# Tuning a minibinder against an S1 motif protein

The target was the S1 motif domain-containing protein from Porticoccus sp.

Target sequence: MSDISAQELKTTTIHIPSKDIYRTKDIDGLIKFTLKKQIENVCGKYGYVLEDSVSIVKRSIGKIVTHNGISNIEYNITYKMDSIYPCKGDIYEAVVDSITKMGLISYLKLESDKFNSVKESPILIIVPQMYLDKDLDSYVKNQKIKIEVLDKRVKYRAKQIQVVGKIV

Starting binder sequence: DKKEEKRRNKKLIEELKKLLEDYGKENSSLKKKVEKLLDKIDNASADRSEAFELMFDIYELIHEQ

Backbone model:
Amino acid sequence: MSDISAQELKTTTIHIPSKDIYRTKDIDGLIKFTLKKQIENVCGKYGYVLEDSVSIVKRSIGKIVTHNGISNIEYNITYKMDSIYPCKGDIYEAVVDSITKMGLISYLKLESDKFNSVKESPILIIVPQMYLDKDLDSYVKNQKIKIEVLDKRVKYRAKQIQVVGKIV
Amino acid sequence: DKKEEKRRNKKLIEELKKLLEDYGKENSSLKKKVEKLLDKIDNASADRSEAFELMFDIYELIHEQ
């Protein structure tokens, strides 16, 4: 995680139903839970936000806002989080998931036992055949490869960042 | 350099087109989506960003059912 992720300091505005604020004994816990649900394990403006990385630095006092008869409490939140944002030229160690007509379908494996498949990983890495250094049939599932990022696509709320890489 | 990159992008696009055509034959329920992407491919330039965008679109069609 610390090898390829960065800790960021961000601000945001969140809204929590007034009834939920009045019913809780732990307002700070509810705020943290709400923010984590919104931004962790998905892609946002600044990349993929890692699970359990959000911590609240400070919050505003709550402001009651009503819209269409629904009452919410508005908070301005300053928080830290860890994110991954691949940039052109970055070097990653990836694991081959499958060998296909598109080339290698691989993924970024974070930490030893987490993200053990292409579907679970925050980073999908496709290596087209023309960017391989060997014949496609020389690669096998679970092989470790080193790739350089050529480009990426980050879609709002996606479960993965999509990357095209070349073997290095 | 740029001429070589354009050749690579054109080759990638051709390979993606063939893959998408084969996929459409095997998956008739997705024929409309396949034909829409094939039309996008026919109108694409040999620009690297367009080639990679097409590749991601095809990946999503095939693997995100």

Every structure and outcome here was predicted by computer, not measured in an experiment.

## Helix 3 and the surface around target M102

Round 1 made two mutations, L12→F + E60→Q. On the binder's helix 1, L12 touched target M130; on helix 3, E60 formed salt bridges with target R153 and K155 and a hydrogen bond with Q162. Adding the pair made predicted binding little different, so the starting design remained the template, which changed only when a round beat it. F12 reached target P128 as well as M130, while Q60 hydrogen-bonded to target R153. A neutral polar group may suffice at 60, unless the larger F12 masked a loss.

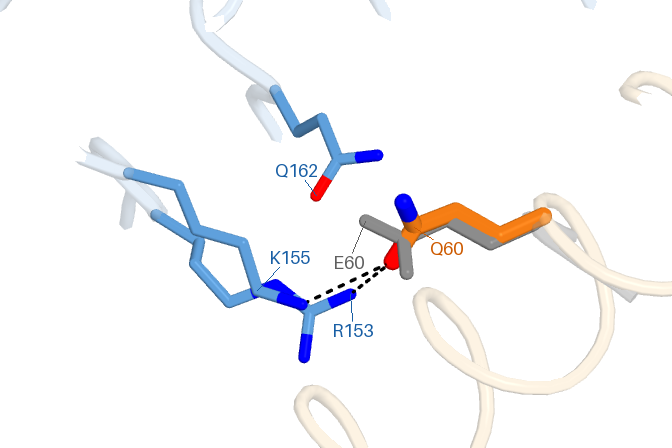
E60→Q beside target R153, K155 and Q162, with the old side chain gray, the new one orange and target residues blue. Here and below, any dashes link polar atoms that lie close in one sampled model; the text goes by what most predictions agree on, which may be fewer bonds.

In round 2, consider R48→V + I58→Y, both on helix 3. R48 hydrogen-bonded to the backbone of target L150 and sat near the like-charged K88, while I58 rested against target M102. Modelled binding worsened sharply. V48 made no lasting contact, and although Y58 still met target M102, binder M55 and Y59 lost it. The bulky ring may have crowded its neighbors.

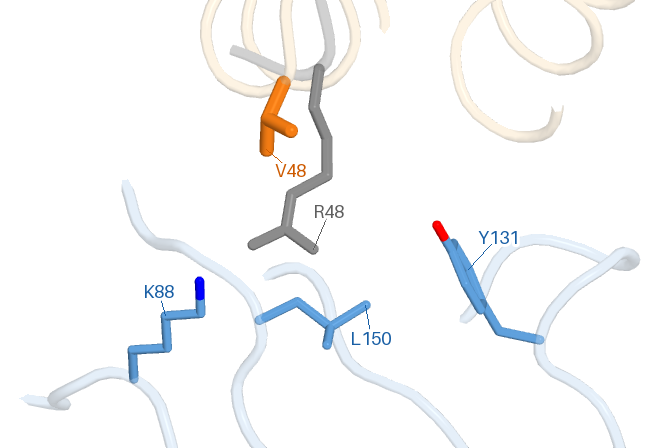
R48→V with target K88, Y131 and L150.

Round 3 tried L19→E + I58→F. L19, on helix 1, lay against target K101 and M102, sharing the latter with binder I58. The calculations indicated that the pair strongly disfavored complex formation. F58 kept target M102, but E19 held only target K101, and binder Y59 again lost M102. A charge beside that greasy methionine, a ring at 58, or both could have been responsible.

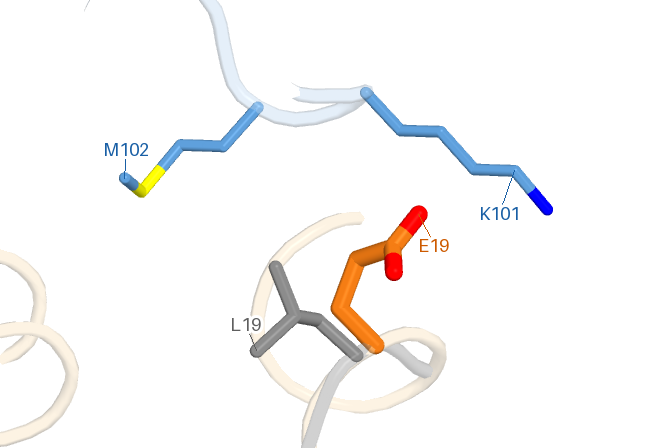
L19→E with target K101 and M102.

Round 4 combined R48→Q + M55→Y, replacing the arginine bonded to target L150 and a helix 3 methionine nestled among target M102, I126, P128 and V164. The binder carrying both roughly matched the template in predicted binding. Y55 kept those neighbors and added a hydrogen bond to the backbone of target M102, while Q48 had no stable partner. The arginine therefore looked dispensable, casting more suspicion on I58→Y in round 2.

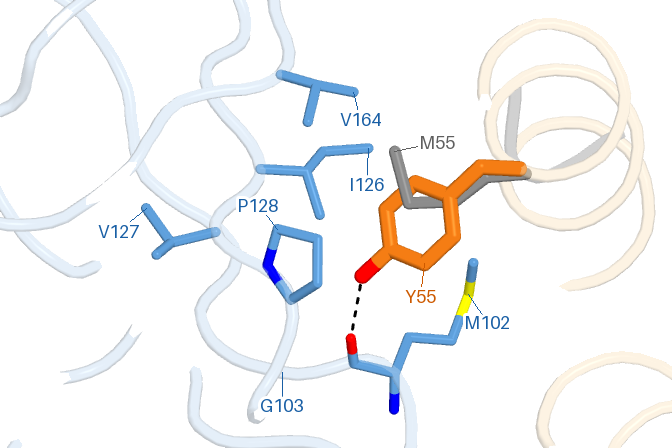
M55→Y among target M102, I126, P128 and V164.

## The aromatic face and its polar neighbors

Round 5 brought D57→K + Y59→V to helix 3. D57 formed a salt bridge with target R153, and Y59 covered target M102, I105, L124 and I126. My read of the prediction: probably a large loss in affinity. The binder could not be placed reliably, leaving its new contacts unknown. Plausibly, lysine repelled the target arginine and valine was too small to replace the ring.

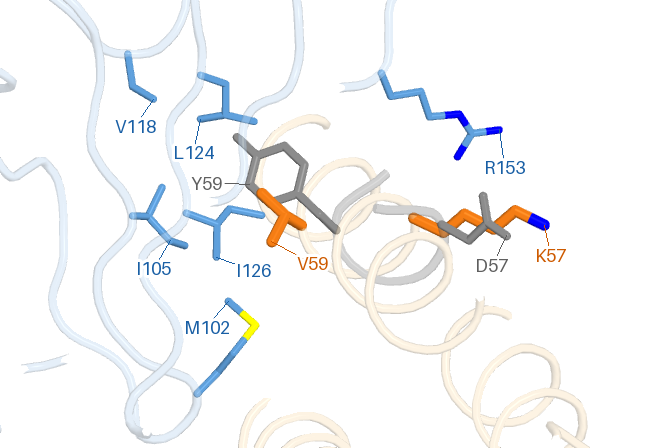
D57→K + Y59→V with target M102, I105, L124, I126 and R153.

Round 6 tested R8→M + F52→L. On helix 1, R8 only grazed target M130 and Y131; on helix 3, F52 sat against target Y131, L150, D151 and V164. Computed affinity turned out much lower. M8 settled against target M130 and Y131, but L52 no longer reached Y131. Leucine is also hydrophobic, so the ring's size and flat shape may have been what mattered.

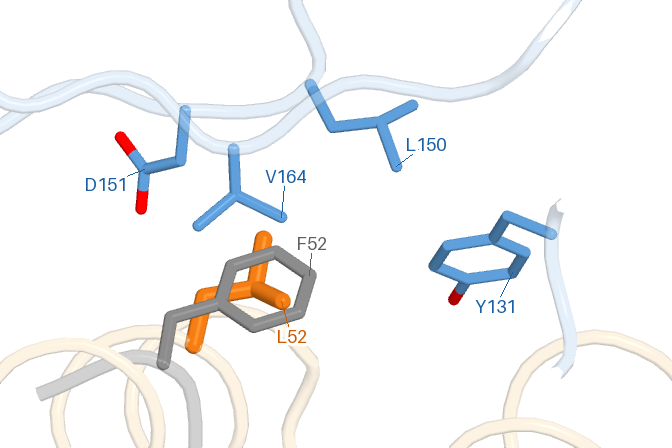
F52→L with target Y131, L150, D151 and V164.

Round 7 made K11→I + E60→A, changing a helix 1 lysine that leaned on target M130 and the glutamate that engaged target R153, K155 and Q162. Adding these mutations was predicted to make binding far weaker. Neither new side chain held on to the target. Since round 1 had lost the K11 contact without evident cost, the missing polar group at 60 was the likelier cause.

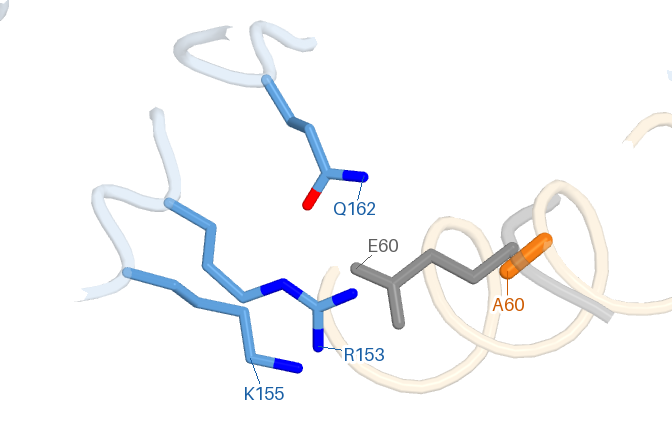
E60→A with target R153, K155 and Q162.

For round 8, take D22→N + F52→L. D22, on helix 1, formed a salt bridge with target K101, and F52 spanned the patch from target Y131 to V164. Predicted binding deteriorated badly, and no trustworthy arrangement of the complex emerged. This second setback with F52→L pointed toward the ring, although that mutation was never tested alone and neutralizing D22 may have contributed.

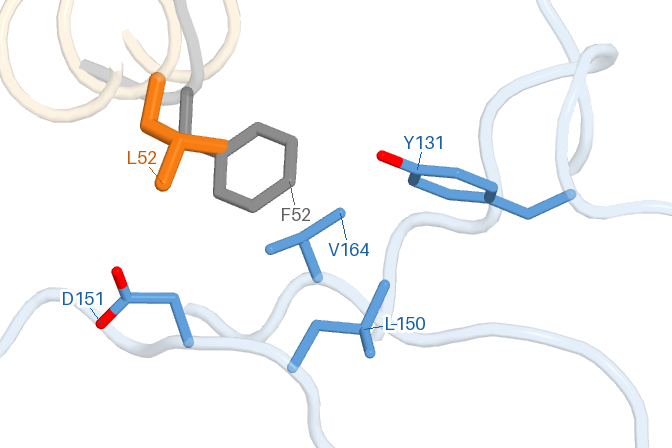
F52→L and the patch formed by target Y131, L150, D151 and V164.

## The hydrophobic center and helix 1

Round 9 introduced E53→L + M55→E on helix 3. E53 was salt-bridged to target R153, and M55 touched target M102, I126, P128 and V164. The calculations indicated that the pair disfavored complex formation. L53 only brushed target R153, and E55 lost target M102 and V164. A carboxylate is costly to bury among hydrophobic residues, which probably compounded the loss of the salt bridge.

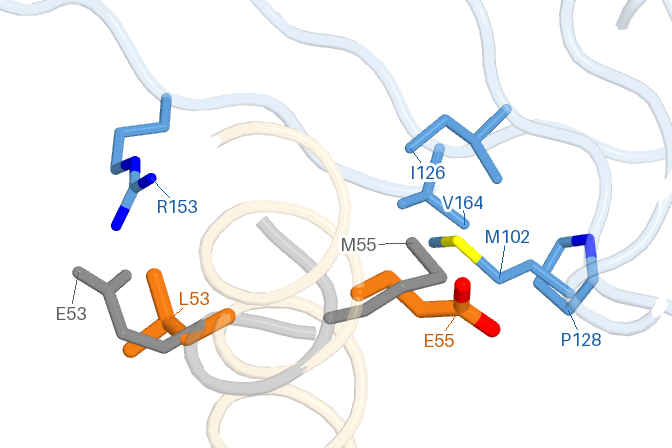
E53→L + M55→E with target M102, I126, P128, R153 and V164.

Round 10 paired E15→M + M55→L. E15, on helix 1, had no regular target partner, while M55 occupied the hydrophobic center around target I126. The binder carrying both outperformed the template in predicted binding and took its place. M15 now touched target M102, and L55 kept target M102, I126 and V164. Binder L12 picked up target P128, which L55 had released, and binder R8 closed on target Y131. A broader hydrophobic contact across both helices was the likely benefit, though neither mutation could be credited alone.

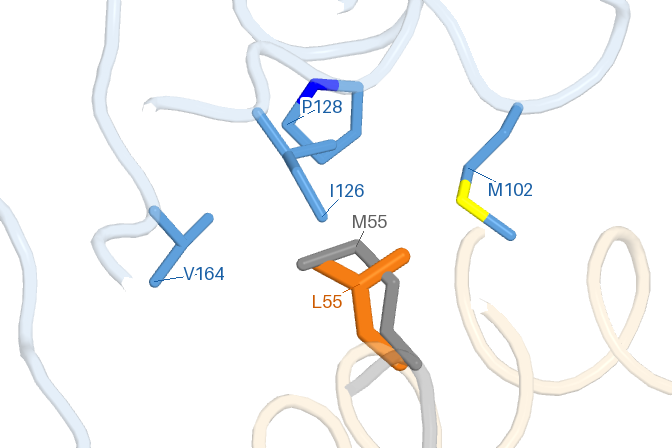
M55→L with target M102, I126, P128 and V164.

Round 11 applied L19→V + K25→A to this new template. Both sat on helix 1, where L19 touched target K101 and M102 and K25 had no consistent contact. I read this prediction as a probable steep drop in affinity. Neither replacement engaged the target, and binder L55 lost target I126. Valine was probably too short, and it also suits helices less well. Together with round 3, this suggested that position 19 needed leucine's hydrophobic reach.

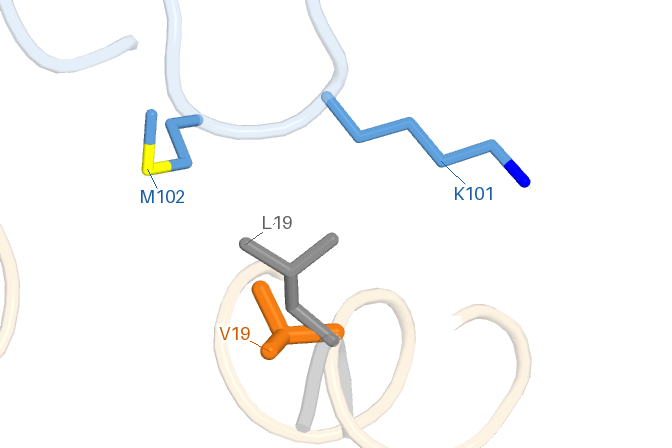
L19→V with target K101 and M102.

Round 12 made N9→V + E35→D. N9, on helix 1, skimmed target Y131, and E35, on helix 2, made no persistent target contact. Predicted affinity came out higher, and both mutations joined the template. V9 still only skimmed Y131 and D35 stayed unengaged, so their own contacts did not explain the gain. Nearby, binder E5 came to rest on target Y131 and hydrogen-bonded to it, and binder R8 bonded to the backbone of target M130. The start of helix 1 may have seated differently.

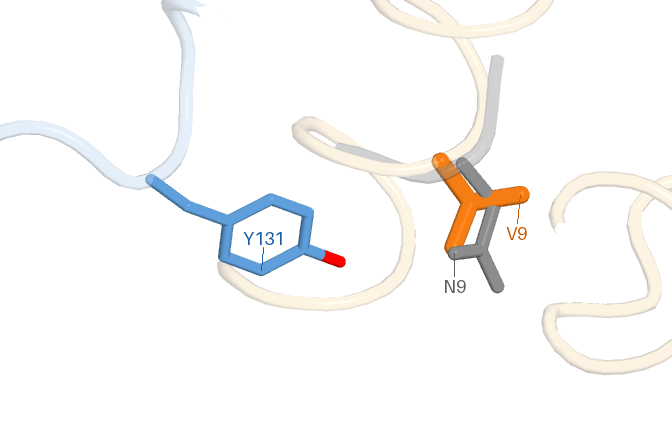
N9→V beside target Y131.

## Helix 3 along the target's strands

Round 13 tried D57→E + Y59→D, altering the salt bridge to target R153 and the ring over target M102, I105, L124 and I126. Adding the pair was expected to weaken binding. E57 kept its charge but hardly met target R153. D59 gained a hydrogen bond to target Q162 while losing I105 and L124, and binder E60 lost its own bond to Q162. The new polar contact apparently could not make up for these losses.

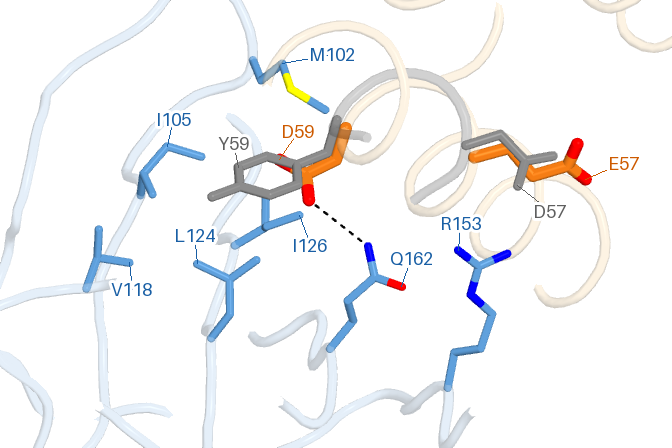
D57→E + Y59→D with target M102, I105, L124, I126, R153 and Q162.

In round 14, consider E4→M + E60→D. E4, early in helix 1, had no settled target contact, whereas E60 engaged target R153, K155 and Q162. Modelled binding was left about the same, and the template stayed. M4 found no partner, and D60 preserved the salt bridges and the hydrogen bond. The long, flexible target side chains could presumably accommodate a shorter acid.

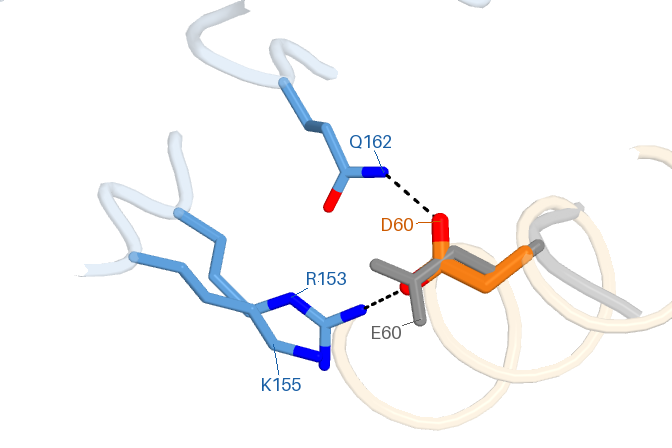
E60→D with target R153, K155 and Q162.

Round 15 combined L55→D + Y59→I. Both old residues touched target M102 and I126, with L55 also meeting target V164 and Y59 meeting target I105 and L124. By the calculations, complex formation became far less favorable. D55 was left with only glancing contacts, I59 fell short of target L124, and binder E5 and R8 lost contacts with target Y131. As in round 9, an acid seemed ill-suited to the center, though losing the ring may also have hurt.

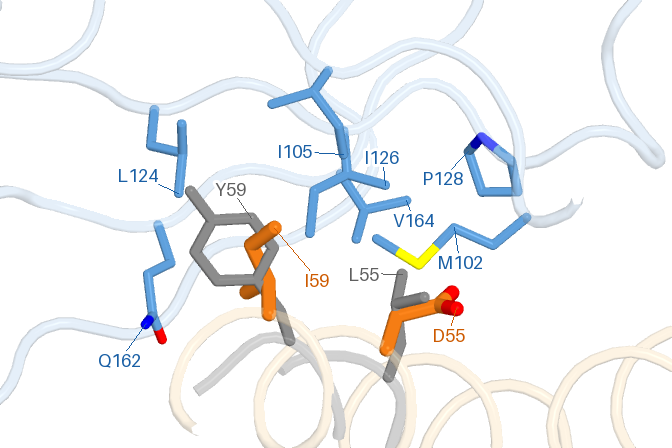
L55→D + Y59→I with target M102, I105, L124, I126, P128 and V164.

## The flanks at target Y131 and Q162

Round 16 tested E5→Y + E60→W. E5 hydrogen-bonded to target Y131, and E60 held the polar cluster of target R153, K155 and Q162. The binder carrying these aromatics fell far behind the template in predicted binding. Neither ring found a stable contact, and binder F56 lost target I126. Bulk was apparently no substitute for well-placed polar groups on these flanks.

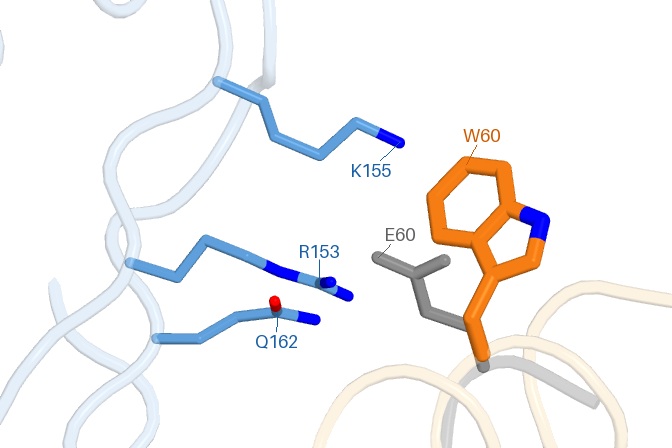
E60→W with target R153, K155 and Q162.

Round 17 made F52→M + E64→N. F52 touched target Y131, L150, D151 and V164, while E64, at the end of helix 3, just brushed target Q162. My reading of the model: probably a loss in affinity. M52 kept all of those partners except target L150, and N64 had none. Flexible methionine seemed an incomplete stand-in for the ring, though the mutation at 64 may have played a part.

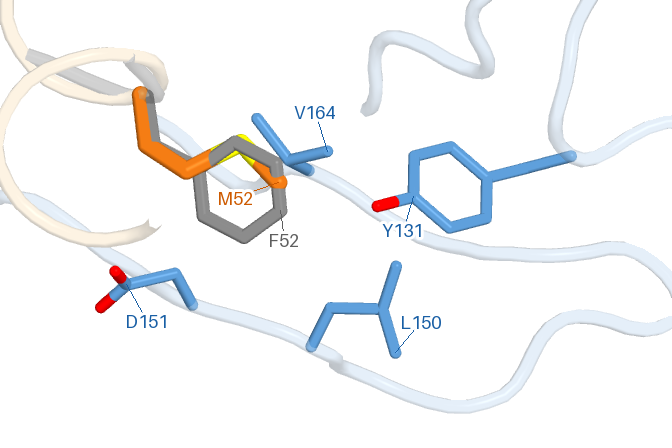
F52→M with target Y131, L150, D151 and V164.

## The whole interface

The best design was the template from round 12, carrying N9→V + E15→M + E35→D + M55→L. It was predicted to bind far better than the starting design, with a confidently modelled interface.

Final binder sequence: DKKEEKRRVKKLIEMLKKLLEDYGKENSSLKKKVDKLLDKIDNASADRSEAFELLFDIYELIHEQ

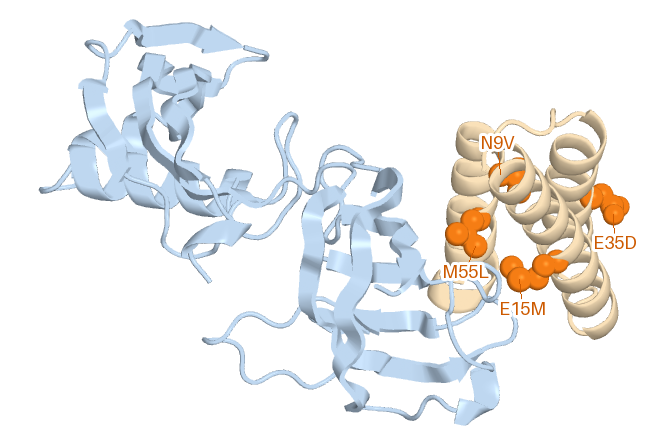
The final complex, with the target pale blue, the binder pale orange and side chains that differ from the start as orange spheres.

The predictions favored a hydrophobic face on helix 3. Binder F52 covered target Y131, L150, D151 and V164, and binder Y59 covered target M102, I105, L124 and I126; every round that replaced either ring fared worse. Between them, F56 lay across the target's strands but was never mutated. Position 55 accepted leucine, methionine or tyrosine. Around target M102, the favored binder residues were nonaromatic and hydrophobic: M15, L19 and I58.

At the edges, the predictions favored polar partners: acids at binder 53 and 57 facing target R153, and glutamate, aspartate or perhaps glutamine at 60. On helix 1, the best design had E5 and R8 hydrogen-bonding to target Y131 and M130, with binder L12 against target P128 and M130.

Because mutations came in pairs, these individual preferences remain inferences. With that caution, the predictions argued against acids at binder 19, 55 or 59, smaller side chains at 19, 52 or 59, aromatic rings at 58, a positive charge at 57, and alanine or tryptophan at 60.